Client: My target is a bacterial GNAT family acetyltransferase: MVPLSPFTISTDPARLDVAAVHRYLSEESYWARHIPYDTVARALANSLCFGAYAPDGRLAGFARVVTDRATFAWLCDVFVLPEFRGRGLSKQLVSTVLAHPDLQNLRRHLLATLDAHTLYQQHGYTPLKNTERWLEIAHPNPYPGP

My starting antibody Fv is: VH: QVQLQESGPGLVKPSETLSLTCTVSGFSLGFRSVHWVRQAPGKGLEWLGVIDSDEDTLYNTPFTSRLTISVDTSKNQFSLKLSSVTAADTAVYYCARYDLMGFSHWGQGTLVTVSS VL: EIVLTQSPDFQSVTPKEKVTITCRASQSVYKYLHWYQQKPDQSPKLLIKHATELLSGIPSRFSGSGSGTDFTLTINSLEAEDAATYYCQQTYSPILTFGQGTKLEIK

How does it sit?

Consultant: All structures and binding effects here come from computational prediction, not laboratory measurement. Numbering is sequential along each chain, and residues not marked heavy or light are the target's.

Heavy S33 hydrogen-bonds to D115 in a target loop, CDR-H2 lies along R85, G86 and K91, and CDR-H3 meets L114 and H117. The light chain covers helical Q121 and Q122 and the loop from T126 to K129.

Client: What is the verdict on the first candidate, light Y92A?

Consultant: Detrimental, by prediction. This CDR-L3 tyrosine rests against T126 and P127. Alanine keeps the backbone hydrogen bond to Q121 but loses that packing, so the ring probably helps by covering the loop. Heavy L29 also loses contact with R33. The starting design remains the baseline.

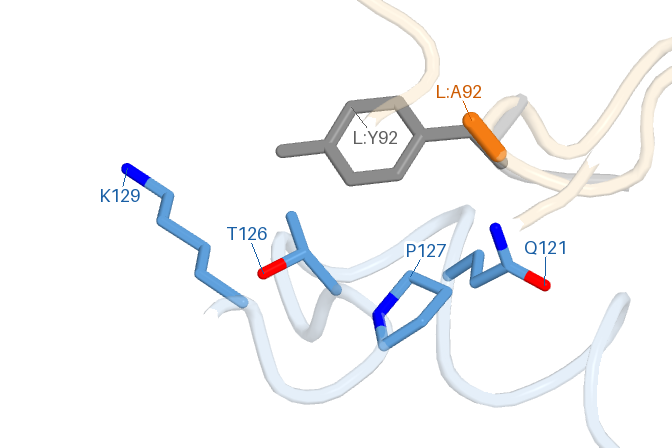
Light Y92A is shown with Q121, T126, P127 and K129, with the old side chain gray, the new one orange and target residues blue. Throughout, dashed lines are the polar contacts of just the one model drawn; the discussion ignores those that don't recur across predictions.

Client: Tell me whether light Y32T raises binding.

Consultant: It doesn't; predicted binding falls sharply. In CDR-L1, this tyrosine lies against P127 and L128 and hydrogen-bonds to the L128 backbone. Threonine is presumably too short to do the same, but the antibody cannot be placed reliably, so its new contacts are unknown. The mutation is dropped.

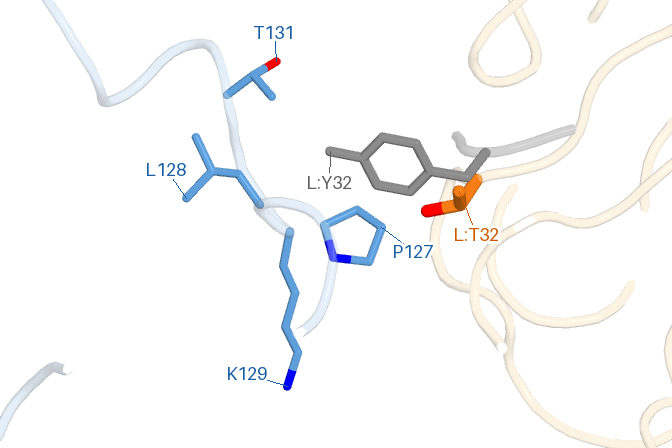
Light Y32T is shown with target P127, L128, K129 and T131.

Client: Is the effect of heavy R32H with light Y32M on affinity positive, negative, or null?

Consultant: Strongly negative, as modelled. Heavy R32 in CDR-H1 originally touches D115, whose charge should suit arginine better than a mostly neutral histidine. Methionine at light 32 lacks the ring and hydroxyl that meet P127 and L128. No dependable arrangement emerges, and the blame cannot be divided. Neither mutation stays.

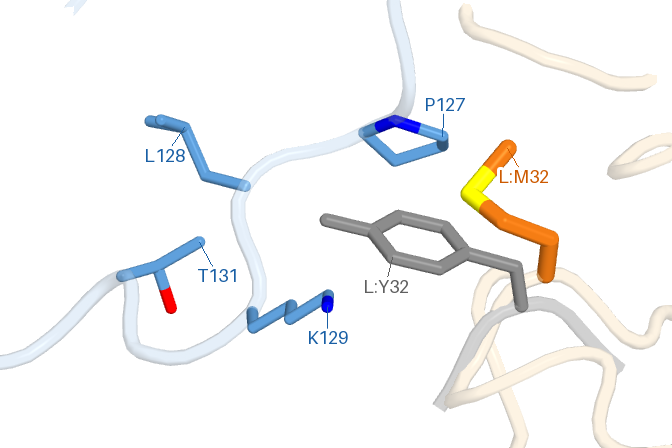
Light Y32M is shown with target P127, L128, K129 and T131.

Client: Briefly, what does heavy Y98F with light Y30K do to binding?

Consultant: It is predicted to impair it severely. Heavy 98 in CDR-H3 still meets H117, and light 30 in CDR-L1 still meets K129. Heavy L58 picks up T118 while heavy L29 loses R33. These modest shifts don't explain so large a drop. Repulsion between the new lysine and K129 is possible, but neither mutation is tested alone. The baseline stands.

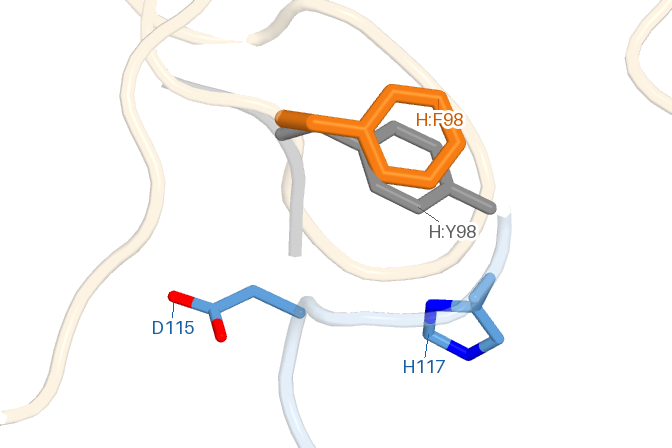
Heavy Y98F is shown with target D115 and H117.

Client: Should heavy S33D go into the affinity-maturation round?

Consultant: No; it is expected to undermine binding. This CDR-H1 serine hydrogen-bonds to D115 through both its backbone and its hydroxyl. Aspartate still touches D115 but loses those bonds, perhaps because it is larger and puts one acid beside another. Heavy D54 also loses its bond to the V80 backbone.

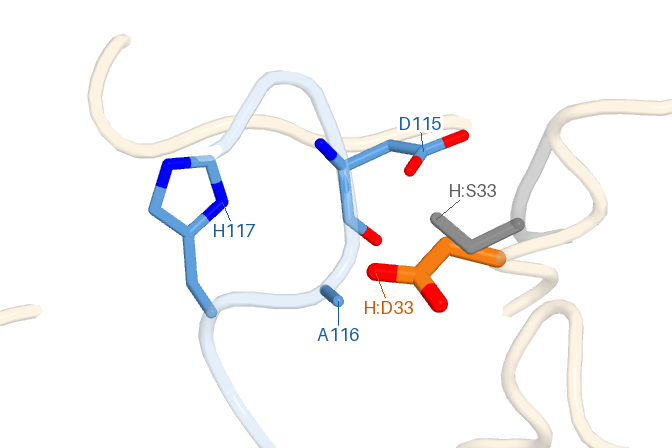
Heavy S33D is shown with target D115, A116 and H117.

Client: Your verdict on heavy L58F?

Consultant: Beneficial, in the prediction. Leucine at this CDR-H2 position reaches only Q122, whereas phenylalanine also meets K91, T118 and L119. The broad ring probably covers this helical surface better. Nearby, heavy S53 gains a hydrogen bond to D115, while heavy S33 and heavy D54 lose theirs to the backbones of D115 and V80. This candidate becomes the baseline.

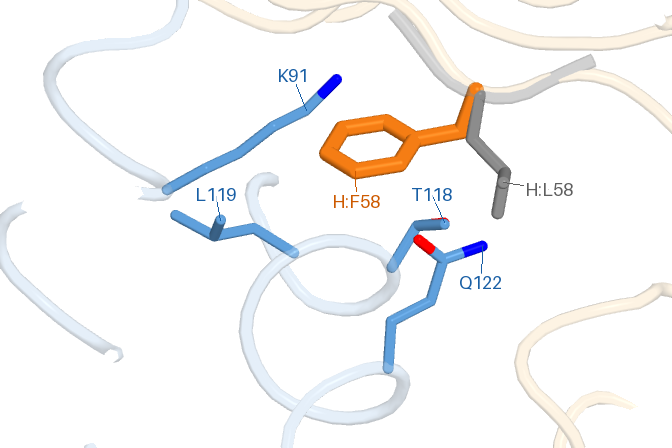
Heavy L58F is shown with target K91, T118, L119 and Q122.

Client: Say whether heavy E55H with light Y30D raises binding.

Consultant: It doesn't; computed binding is about flat. Heavy 55 in CDR-H2 stays against R85, and light 30 against K129. Light Y92 gains contact with K129, and light K31 loses its packing against T131. Removing an acid beside one basic residue might offset adding one beside another, or both positions may simply be tolerant. Neither mutation is kept.

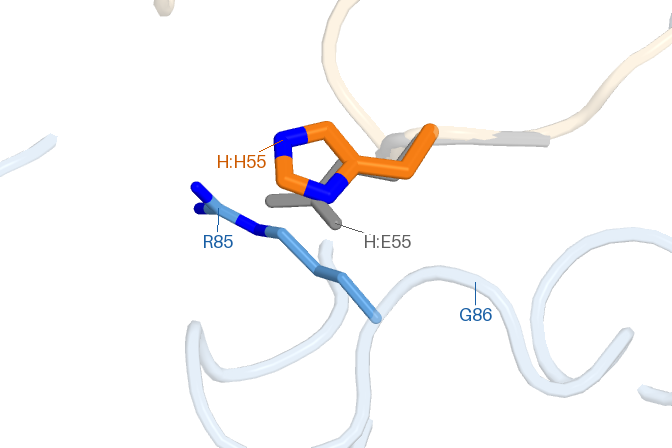
Heavy E55H is shown with target R85 and G86.

Client: Is the effect of heavy D99L on affinity positive, negative, or null?

Consultant: Positive, as predicted. The CDR-H3 aspartate has no consistent target partner, while leucine settles against L114. Pairing nonpolar side chains plausibly shields both from water. Heavy S33 also regains its bond to the D115 backbone as heavy S53 lets go of that residue, and CDR-H2 adds packing at G88 and S90. The mutation joins heavy L58F in the baseline.

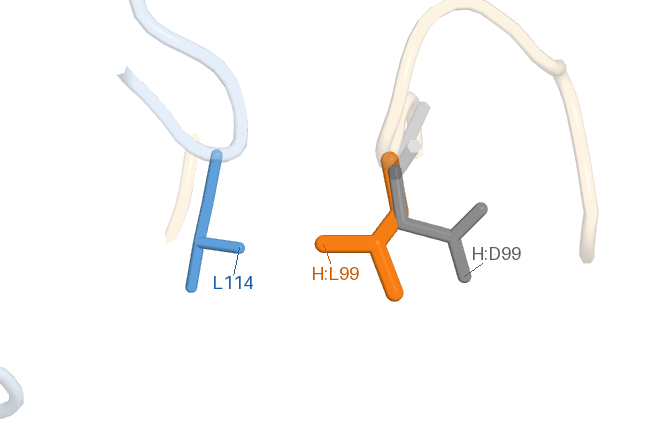
Heavy D99L is shown with target L114.

Client: Briefly: heavy L100D and binding?

Consultant: No appreciable effect is predicted. This CDR-H3 residue loses its packing against L114, but the hydrogen bond between their backbones survives, and heavy D56 gains contact with K91. The backbone may matter more here than the side chain, at least with heavy L99 already covering L114. The baseline keeps leucine.

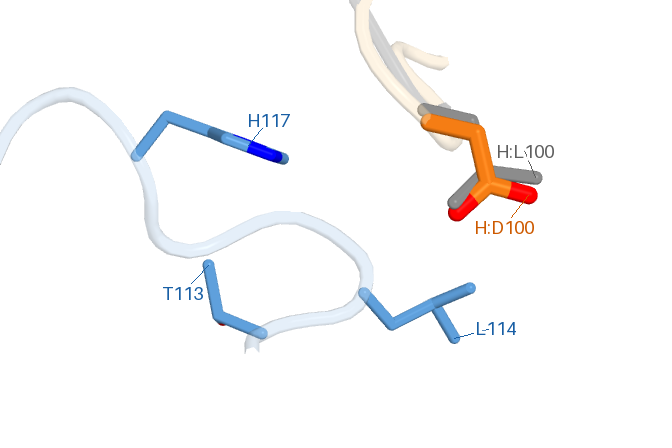
Heavy L100D is shown with target T113, L114 and H117.

Client: Should heavy S33H with heavy D56T go into the maturation round?

Consultant: No; the pair seems to weaken modelled binding. Histidine hydrogen-bonds to D115 and reaches A116, but loses serine's backbone-mediated bonds. In CDR-H2, threonine touches K91, giving up aspartate's packing and hydrogen bond at G88. Heavy F58 also loses K91 and T118. Crowding by histidine is plausible, though either mutation could be responsible.

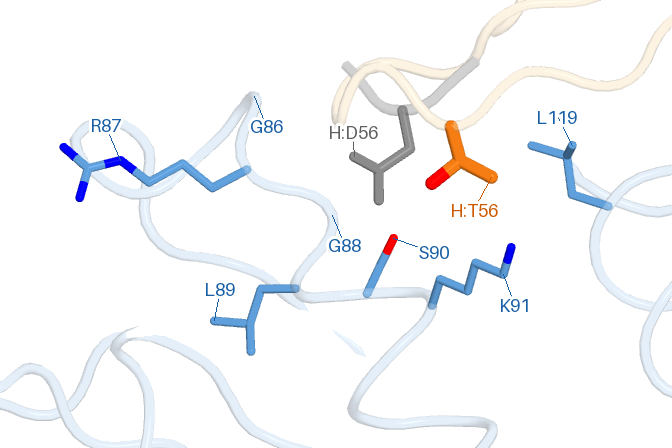
Heavy D56T is shown with target G86 through K91 and L119.

Client: What is the verdict on light Y32F?

Consultant: Detrimental to predicted binding. The ring still lies against P127 and L128 and even reaches K129, but without the hydroxyl, the hydrogen bond to the L128 backbone disappears. Since that group is the only chemical difference, the bond appears to matter in its own right. Tyrosine stays.

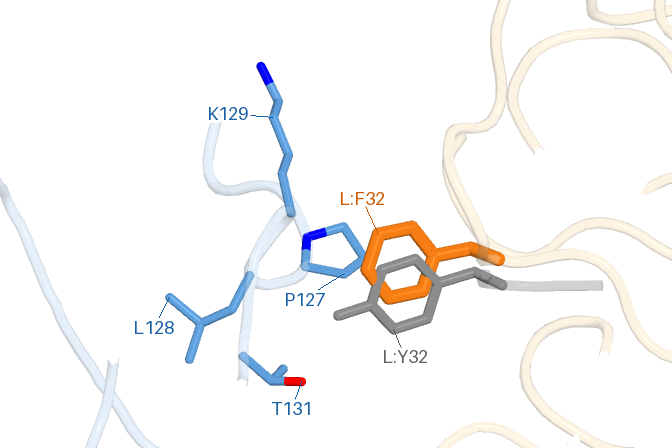
Light Y32F is shown with target P127, L128, K129 and T131.

Client: Does light Y32A raise binding?

Consultant: It doesn't; it lowers expected binding greatly. Alanine touches P127 but loses both the packing and the hydrogen bond at L128, and heavy D56 stops packing against G88. The drop is larger than with phenylalanine, suggesting that the ring contributes as well as the hydroxyl. The baseline is unchanged.

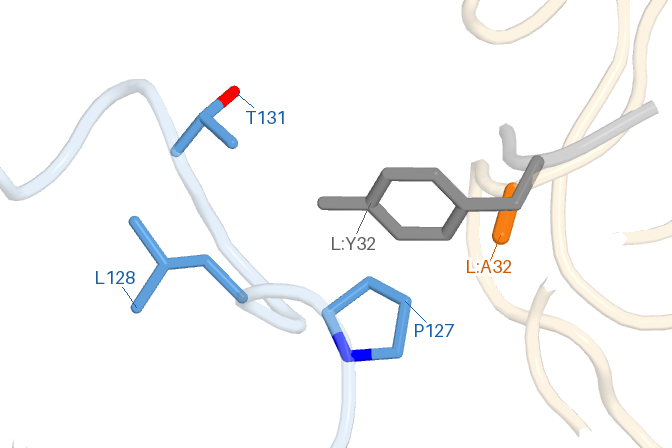
Light Y32A is shown with target P127, L128 and T131.

Client: Is light I95L positive, negative, or null for affinity?

Consultant: Essentially null, as computed. This CDR-L3 isoleucine only grazes Q122, and leucine makes no persistent contact. Exchanging similar side chains at the fringe of the interface probably changes little. The candidate is not carried forward.

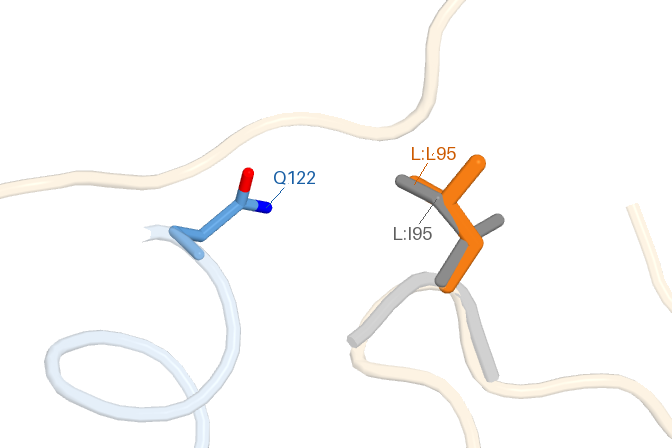
Light I95L is shown with target Q122.

Client: Briefly: heavy S33M and binding?

Consultant: It impairs it, according to the prediction. Methionine touches D115 and A116 but loses serine's hydrogen bonds. As in the histidine candidate, heavy F58 loses K91 and T118, and heavy V50 loses T118. Extra bulk here may push neighbors off the helical surface. Serine stays.

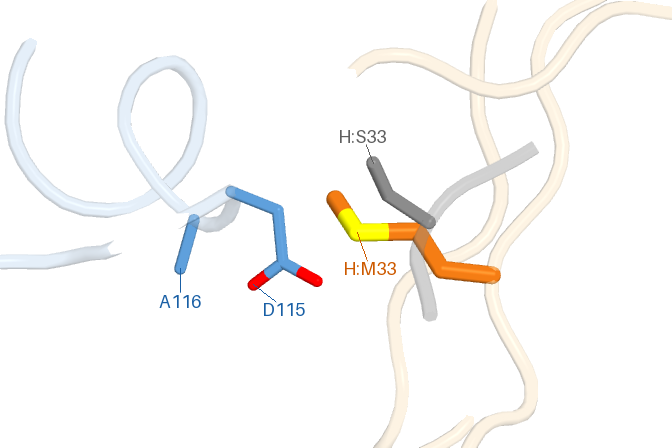
Heavy S33M is shown with target D115 and A116.

Client: Should heavy L29R with heavy D52Y go into the maturation round?

Consultant: Yes; together they are predicted to boost binding. Heavy L29 in CDR-H1 has no stable contact in the baseline. Arginine forms a salt bridge with E28 and hydrogen-bonds to the E27 backbone, although it lies against the similarly charged R33.

In CDR-H2, heavy D52 merely brushes L119. Tyrosine fits against A116 and L119 and hydrogen-bonds to T118, Q122 and the L119 backbone, so it seems suited to this partly polar surface. Neighboring contacts also shift, with light P94 gaining T118 as heavy V50 loses it. Neither mutation can be credited alone, and both enter the baseline.

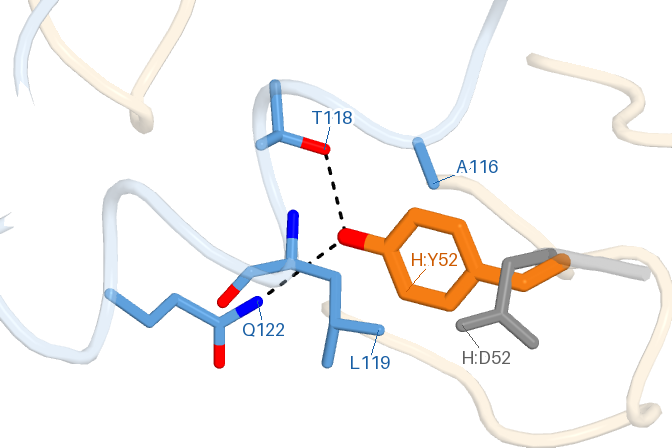
Heavy D52Y is shown with target A116, T118, L119 and Q122.

Client: Which design comes out best overall?

Consultant: The one with heavy L29R, D52Y, L58F and D99L and an unchanged light chain. It is predicted to bind far better than the start, with a confidently modelled interface.

Its sequence is: VH: QVQLQESGPGLVKPSETLSLTCTVSGFSRGFRSVHWVRQAPGKGLEWLGVIYSDEDTFYNTPFTSRLTISVDTSKNQFSLKLSSVTAADTAVYYCARYLLMGFSHWGQGTLVTVSS VL: EIVLTQSPDFQSVTPKEKVTITCRASQSVYKYLHWYQQKPDQSPKLLIKHATELLSGIPSRFSGSGSGTDFTLTINSLEAEDAATYYCQQTYSPILTFGQGTKLEIK

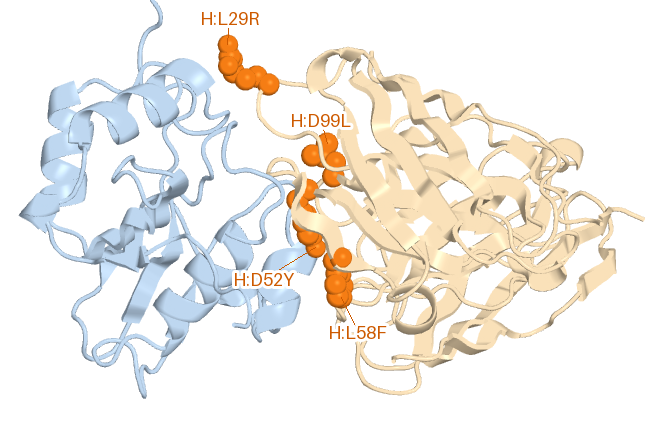
The final complex is shown with the target pale blue, the binder pale orange and side chains that differ from the start as orange spheres.

Client: What does this target want from a binder?

Consultant: The predictions favor tyrosines against the loop around P127: light Y92 for its ring, and light Y32 for both ring and hydroxyl. Beside D115, they favor a small, hydrogen-bonding serine at heavy 33.

They also favor a nonpolar side chain at heavy 99 against L114 and an aromatic one at heavy 58, although that ring retains only its Q122 contact in the final design. Heavy Y52 on the helix around L119 and heavy R29 beside E28 are supported as a pair. Heavy 100 and light 95 tolerate the substitutions tried.

By the same predictions, avoid replacing light Y32, trimming light Y92, putting bulk or an acid at heavy 33, or combining heavy Y98F with light Y30K.